The target is a DUF2119 domain-containing protein from Methanococcus.

Target sequence: MKIYSNSRESFPKKLFLAGIHGNESKYTSKILELLKNRLNLPDIFGNIVIIPEITKNSKYVSTLDEKYYKTNAGKILLGLIEEYRPEFYFEIHSYSKNSYFKLTELNRVNISGIPPFVDLNNGVLMASIPPALRKKFKETDFCMTLEVPNWKSHEVYDIVLEILEFGVNSINRDEMIEKIFKKYPKGAKKAKWLAEEFNLTFL

Starting binder sequence: SKEEERDRIIMEAYDEIKPILKAKAKSKKDALDAEDAGFQPIEVEVTEDELRAIIKAKGFSSDNVEDVKNMLIIV

Backbone model:
């Protein structure tokens, strides 16, 4: 496991994770390797920790399934959250073309108990984290899942990196949310409306 | 089962890997602070040689090195 960090002992603490389960690291780890190259910029606020790959290859278990947190990957993920106690938390996932409708359709709430992902741009999907995991965070903490299209992941690197850099450069959750609304007003309004409609935490 | 034993061995190895990563991070941070080097990023990892030493010290099979590498992506 590689861990990249800046040398700052400051708040907020920001944790960026990929390779969460299955073989998703194949499509996501490079994005976090590119993000680490930006840790020496002067606009960085807080202590930043980047782990491009929790696992390279594991049995796929959905993070929405309670059994995930009993897997080795899930235990490592929970241990990282407990140790770092981040105020900013990012999970980078990948999805196949065949999963796009399942992830974005309104009926997702009835099937999985969470709002659909919102397509921000070119198949980059945004949502919060699973509700059970979100309960480990404060209301003032920022929690985001990004899903990248695994058939064209290289084409969206700049989109994903810009969003993650909003996190790197923000002092708190409100500033991060403001940057997202400014860049993606339509998608952010939809995601907020979905969370409120189903009485779930937005980001 | 063999799968449950493998999974347990991987987590025991991770429990030894974690303090090594923390010690490396602290050492690199202390060196940067002593040099007044500013915003230099810290990269830490466990090498394959370190993993092999952990596996040997725990009395696990050398085959378990690959089990950990395939799961945790070390090196």
């Amino acid at each position: 496991m590689k861990i990249y960090s800046n040398s700052r002992e400051s708040f907020p603490k920001k944790l960026f994770l990929a390779g969460i389960h299955g073989n998703e690291s194949k499509y996501t780890s490079k994005i976090l390797e590119l993000l680490k190259n930006r840790l020496n910029l002067p606009d960085i606020f807080g202590n930043i920790v980047i782990i491009p790959e929790i696992t390279k290859n594991s049995k796929y278990v959905s993070t929405l399934d309670e059994k995930y947190y009993k897997t080795n990957a899930g235990k490592i993920l929970l241990g990282l959250i407990e140790e770092y106690r981040p105020e900013f938390y990012f999970e980078i996932h990948s999805y196949s073309k065949n999963s796009y409708f399942k992830l974005t359709e309104l009926n997702r709430v009835n099937i999985s108990g969470i709002p659909p992902f919102v397509d921000l741009n070119n198949g980059v999907l945004m949502a919060s984290i699973p509700p059970a995991l979100r309960k480990k965070f404060k209301e003032t903490d920022f929690c985001m899942t990004l899903e990248v299209p695994n058939w064209k992941s290289h084409e969206v690197y700049d989109i994903v990196l810009e969003i993650l850099e909003f996190g790197v450069n923000s002092i708190n959750r409100d500033e991060m949310i403001e940057k997202i609304f400014k860049k993606y007003p339509k998608g952010a309004k939809k995601a907020k409306w979905l969370a409120e409609e189903f009485n779930l935490t937005f980001l | 089962s063999k799968e449950e034993e493998r999974d347990r061995i991987i987590m025991e190895a991770y429990d030894e890997i974690k303090p090594i990563l923390k010690a490396k991070a602290k050492s690199k941070k202390d060196a940067l602070d002593a040099e007044d080097a500013g915003f230099q990023p810290i990269e830490v990892e466990v090498t394959e040689d370190e993993l092999r030493a952990i596996i040997k010290a725990k009395g696990f099979s050398s085959d378990n090195v690959e089990d950990v590498k395939n799961m945790l992506i070390i090196v």

All structures and outcomes described here are computed predictions, and none has been checked by experiment.

## Mutant 1: F39K

The starting binder serves as the parent sequence. Its loop residue F39 rests against R8 and N40 of the target, and F39K exchanges the aromatic ring for a flexible, positively charged chain. The mutation is predicted to impair binding. The model finds no reliable placement for this mutant, so its contacts are unknown. Lysine probably loses the ring's packing and may be repelled by target R8.

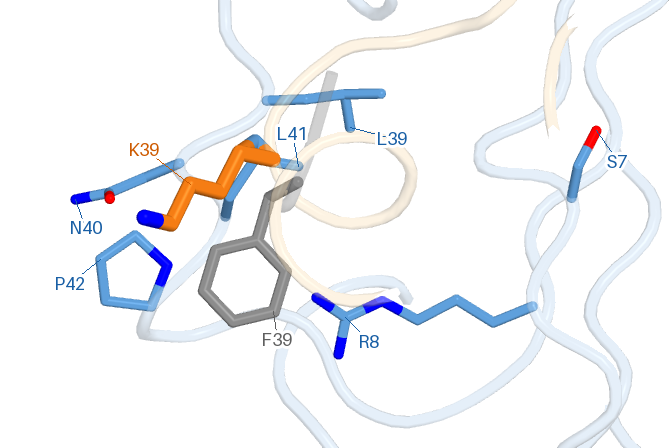
F39K near target S7, R8 and L39 to P42, with the old side chain in gray, the new one in orange and target residues in blue. The close-ups each come from a single predicted structure, whose polar contacts are dashed; the text goes by what most predictions agree on, which may be fewer bonds.

## Mutant 2: Y14M

Y14, in the binder's first helix, lies against target M1 and I76. Y14M substitutes a slimmer hydrophobic side chain. The mutant ranks lower than the parent sequence, and its bound arrangement is uncertain. Although methionine suits nonpolar neighbors in principle, hydrophobicity alone seems insufficient here.

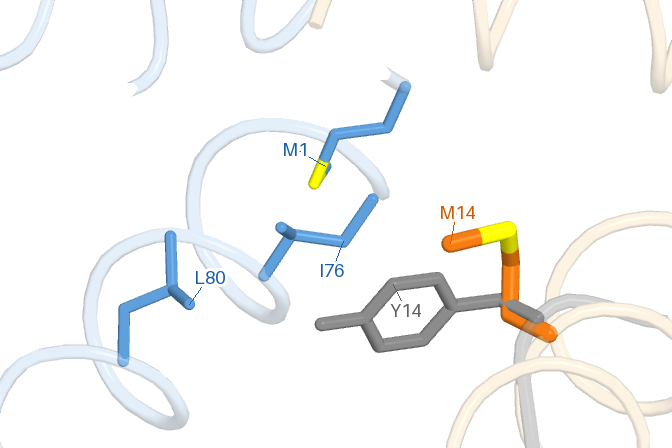
Y14M overlaid on the parent's pose, with target M1, I76 and L80.

## Mutant 3: L21R

Farther along the same helix, binder L21 makes a hydrophobic contact with I3 in a target strand. Replacing it with arginine, L21R, is predicted to destabilize the complex. No dependable structure emerges, but a charged group would likely be costly to bury against isoleucine, which offers nothing to replace the surrounding water.

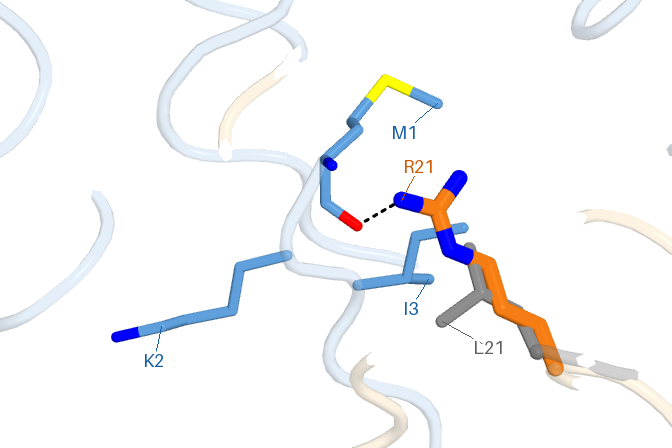
L21R beside target M1, K2 and I3.

## Mutant 4: D7Y

Binder D7, early in the first helix, makes a backbone hydrogen bond to target N72. D7Y replaces its small acidic side chain with a large aromatic one. This mutant comes out behind in the prediction and has no well-defined binding mode. A backbone bond does not explain a side-chain preference, though added bulk or lost charge could be responsible.

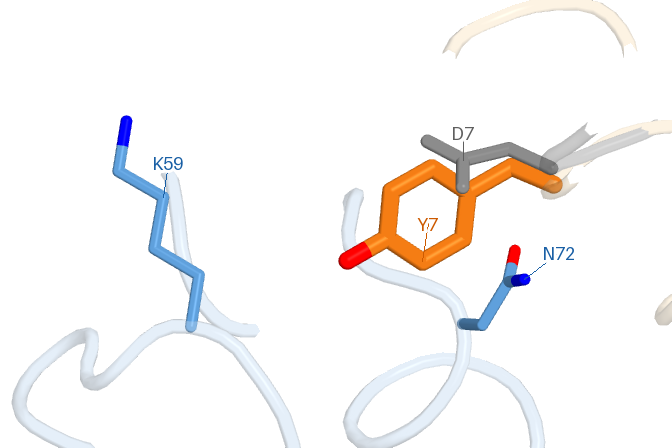
D7Y overlaid on the parent's pose, with target K59 and N72.

## Mutant 5: Y14F

Y14F keeps the binder ring that contacts target M1 and I76 and removes only its hydroxyl group. The mutant is predicted to bind more weakly, and the model cannot place it with confidence. Together with Y14M, this suggests that the hydroxyl matters, although the parent's contacts show no hydrogen-bond partner for it.

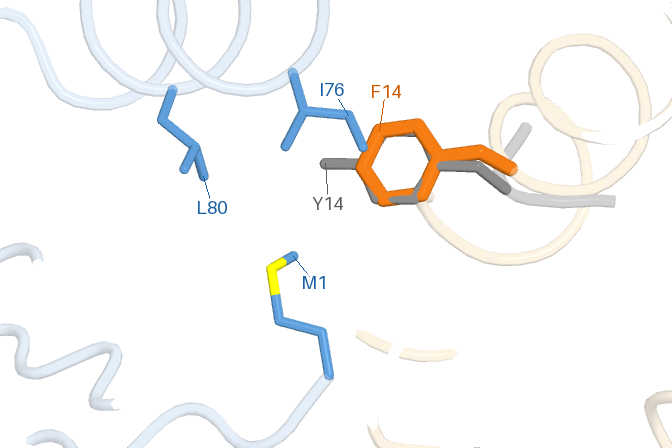
Y14F with target M1, I76 and L80.

## Mutant 6: I42T

I42 belongs to the binder's first strand, where it pairs through its backbone with target S5 and leans on target S7. I42T keeps a β-branched side chain but makes it smaller and polar. The prediction puts this mutant behind the parent sequence and leaves its contacts unresolved. Since threonine generally suits strands, lost nonpolar packing is a likelier cause than an unsuitable backbone preference.

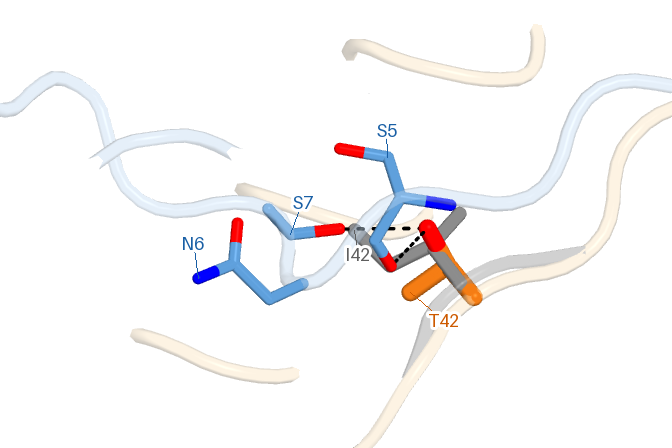
I42T alongside target S5, N6 and S7.

## Mutant 7: L72Y

L72, in a loop near the binder's C terminus, only grazes target I54 and I76. L72Y introduces a longer, aromatic side chain. The mutation is predicted to impair binding, with no trustworthy arrangement of the two chains. The rigid ring may not fit where leucine does: a light contact need not mean that there is room to fill.

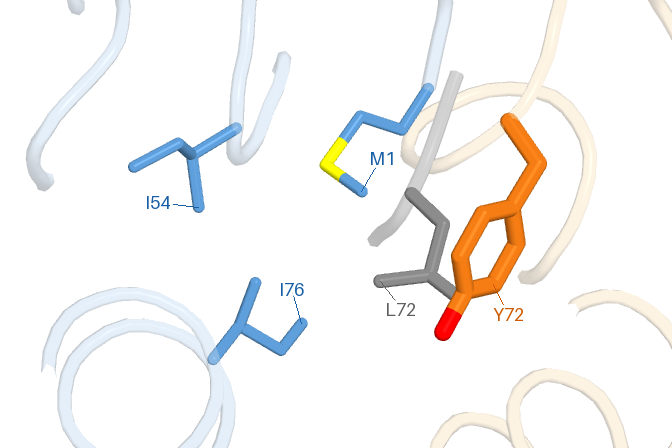
L72Y near target M1, I54 and I76.

## Mutant 8: L21V

L21V shortens the binder side chain that meets target I3 while keeping it hydrophobic. The mutant ranks lower, and its position on the target is uncertain. Valine may fall short of I3, and it is also less favorable in a helix. With L21R, the result suggests that this site needs both the reach and the nonpolar character of leucine.

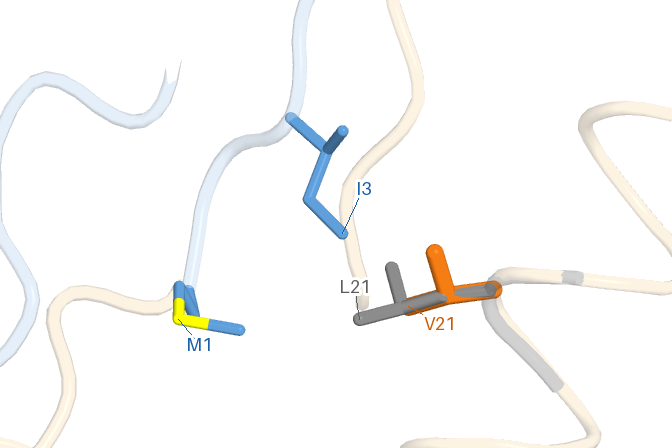
L21V beside target M1 and I3.

## Mutant 9: V44Y

Binder V44, in the first strand, hydrogen-bonds to target I3 backbone to backbone and also packs against it. Enlarging the side chain through V44Y is predicted to destabilize the complex. The new contacts cannot be assigned reliably, but tyrosine plausibly crowds the junction where the binder and target strands must lie close together.

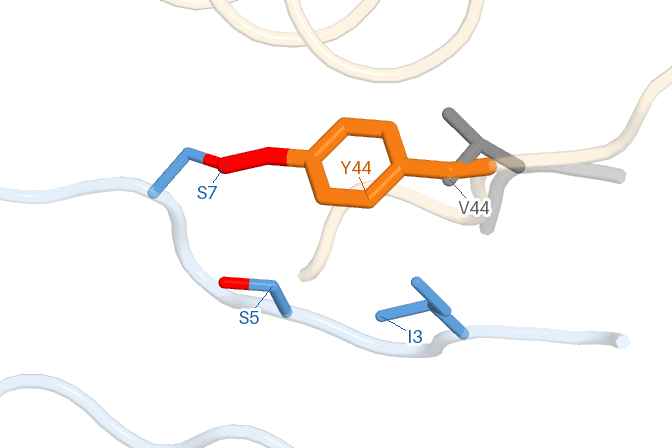
V44Y with target I3, S5 and S7.

## Mutant 10: E45K

Just past that strand, binder loop residue E45 lies against target K2. E45K reverses its charge. The mutant ranks about level with the parent sequence, which is retained. K45 still packs against K2 even though both are positive, so the contact appears to depend little on charge attraction.

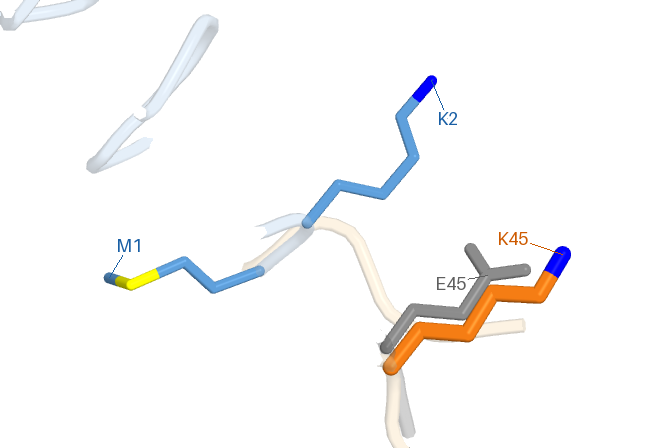
E45K next to target M1 and K2.

## Mutant 11: F39R

F39R replaces the binder ring that touches target R8 and N40 with a side chain ending in a flat, positive group. The mutant is predicted to bind more weakly, and no convincing complex is found. Arginine thus fares like lysine, consistent with a loop position that prefers a hydrophobic ring or disfavors positive charge near target R8.

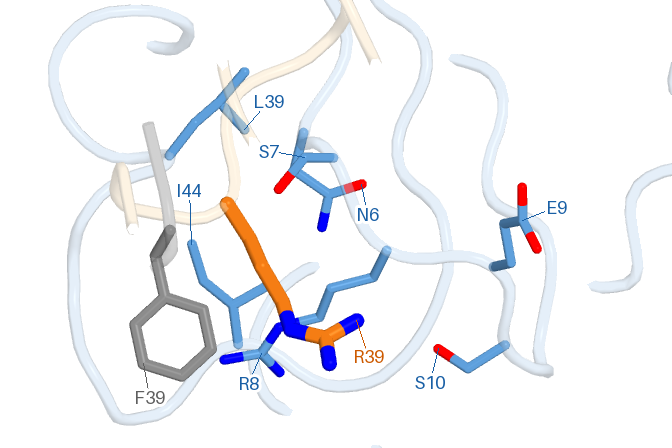
F39R overlaid on the parent's pose, with target N6 to S10, L39 and I44.

## Mutant 12: V44G

V44G removes the binder side chain that rests on target I3 where the strands pair. This mutant comes out behind in the prediction, without a settled binding mode. Glycine can still form backbone hydrogen bonds, but it gives up packing and probably loosens the strand. Since tyrosine also ranks lower, the position seems to favor an intermediate size.

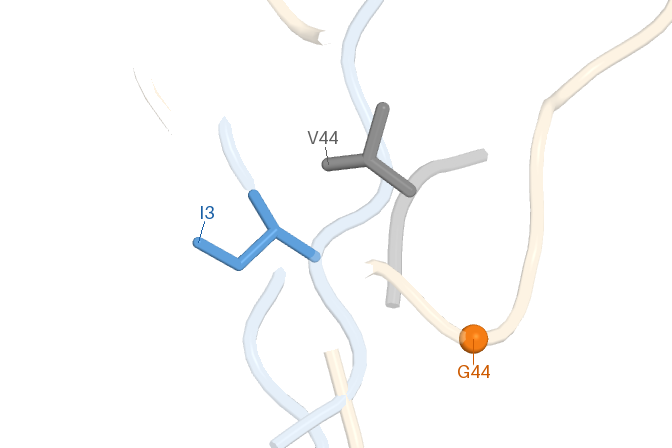
V44G overlaid on the parent's pose, with target I3.

## Mutant 13: E45L

E45L puts a branched, nonpolar side chain at the binder loop position that touches target K2. The mutation is predicted to impair binding, and the resulting interface is too uncertain to describe. Glutamate and lysine both serve here, so the likely requirement is a long, flexible side chain with a water-compatible tip of either charge.

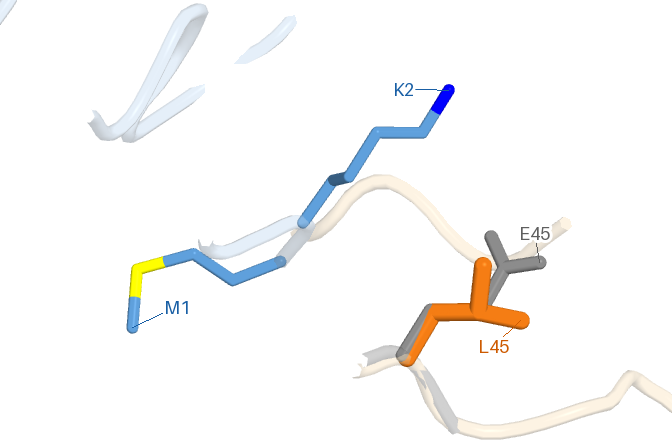
E45L next to target M1 and K2.

## Mutant 14: I73P

I73, in the binder's C-terminal loop, shares a backbone hydrogen bond with target M1 and contacts target E53 and K56. I73P introduces a ring that restricts the backbone. The mutant is predicted to bind far more tightly and becomes the parent sequence.

P73 keeps the bond to M1, presumably through its carbonyl oxygen, since proline has no amide hydrogen to donate. It now packs against target M1, E53 and T55. Elsewhere, binder M71 gains a backbone hydrogen bond with target N57, and binder D7 settles against target N72. Proline probably holds the loop in a shape that fits the target, helping the neighboring backbone line up as well.

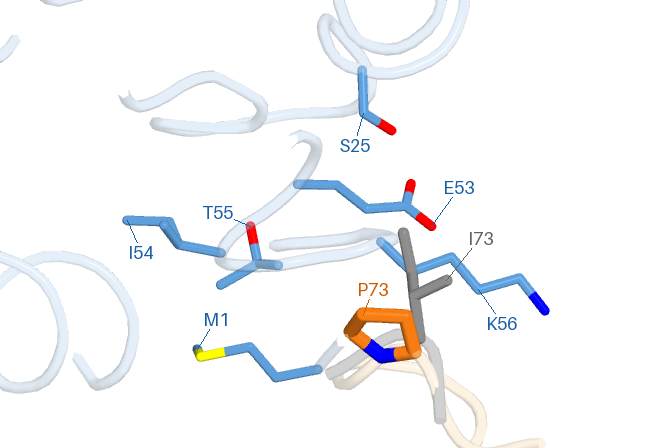
I73P among target M1, S25 and E53 to K56.

## Mutant 15: Y14F with P73

Y14F is now made in the parent sequence carrying P73, again removing the hydroxyl from the binder ring beside target M1 and I76. The mutant ranks far lower. F14 still touches both residues, and binder N70 gains a backbone hydrogen bond to target N57, so the contacts do not explain the loss. The preference for tyrosine in both backgrounds nevertheless points to a role for its hydroxyl, and Y14 stays.

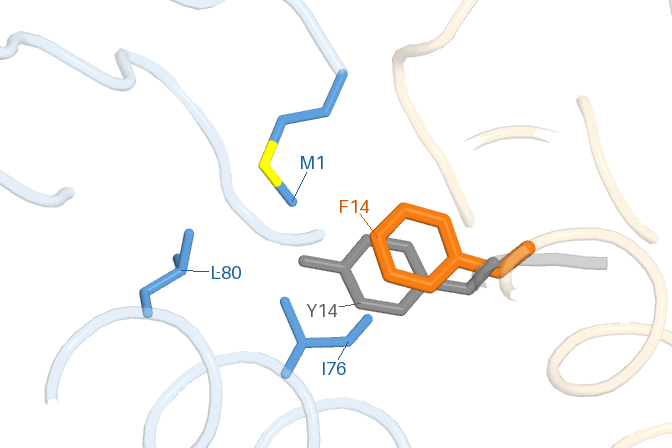
Y14F with target M1, I76 and L80.

## Mutant 16: K18F

Binder K18 sits one helical turn beyond Y14 and makes only glancing contact with target E83. K18F trades its positive charge for an aromatic ring. The mutation is predicted to stabilize the complex and joins I73P in the parent sequence.

F18 packs against L80, E83 and Y84 of a target helix. Binder N70 also gains a backbone hydrogen bond to target N57, while binder D7 loses its packing against target N72. The likely benefit is that the ring covers nonpolar surface on L80 and Y84 that lysine leaves unused.

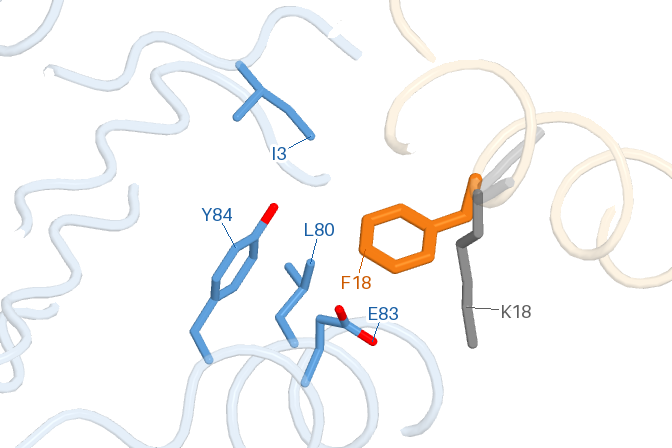
K18F with target I3, L80, E83 and Y84.

## Mutant 17: D7L

In the parent sequence carrying F18 and P73, binder D7 retains its backbone hydrogen bond to target N72. D7L substitutes a nonpolar side chain of similar shape. The mutant comes out far behind in the prediction, and D7 is kept.

L7 preserves the bond and adds packing against N72. Binder F18 gains contact with target I3, and binder F39 with target N6 and I44, but binder N70 loses its backbone hydrogen bond to target N57. These shifts do not clearly account for so large a drop. Taken with D7Y, the result suggests that position 7 favors a small polar or acidic residue over extra packing.

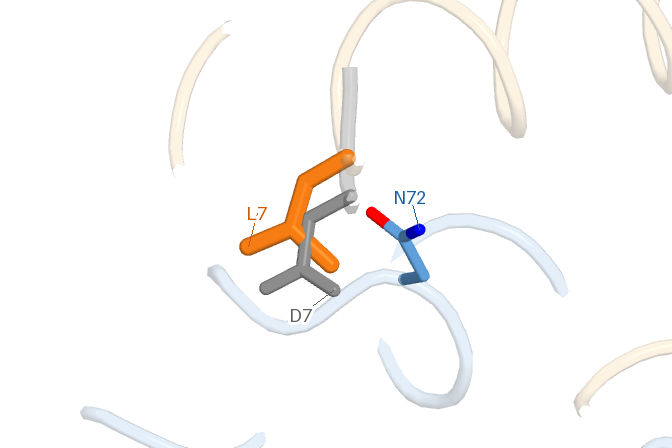
D7L beside target N72.

## What the predictions favor

The best design carries K18F and I73P and is predicted to bind far more tightly than the starting binder.

Final binder sequence: SKEEERDRIIMEAYDEIFPILKAKAKSKKDALDAEDAGFQPIEVEVTEDELRAIIKAKGFSSDNVEDVKNMLPIV

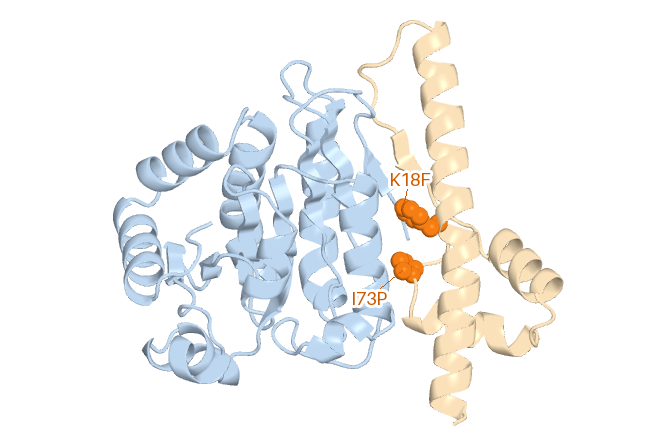
The final complex, with the target in pale blue, the binder in pale orange and the side chains changed by K18F and I73P as orange spheres.

The predictions favor a binder whose first helix presents sizable nonpolar side chains to the target: M11 and Y14 against I76, F18 against L80 and Y84, and L21 against M1 and I3. Position 14 does best as tyrosine, hydroxyl included, position 18 as phenylalanine rather than lysine, and position 21 as leucine rather than valine or arginine. Beside this patch, binder K22 forms a modelled salt bridge with target E83, although no mutant tests K22 or M11.

Backbone hydrogen bonds supply much of the remaining interface. Binder I42 and V44 pair with target S5 and I3, and the predictions favor their β-branched, hydrophobic side chains over threonine at 42 and tyrosine or glycine at 44. Near the binder's C terminus, N70 and M71 bond to the target loop containing K56 and N57, apparently helped by proline at 73.

At the margins, the predictions favor aspartate over leucine or tyrosine at binder position 7, leucine over tyrosine at 72, and a long side chain of either charge over leucine at 45. They also argue against lysine or arginine at 39, even though F39 is not among the main contacts of the final complex.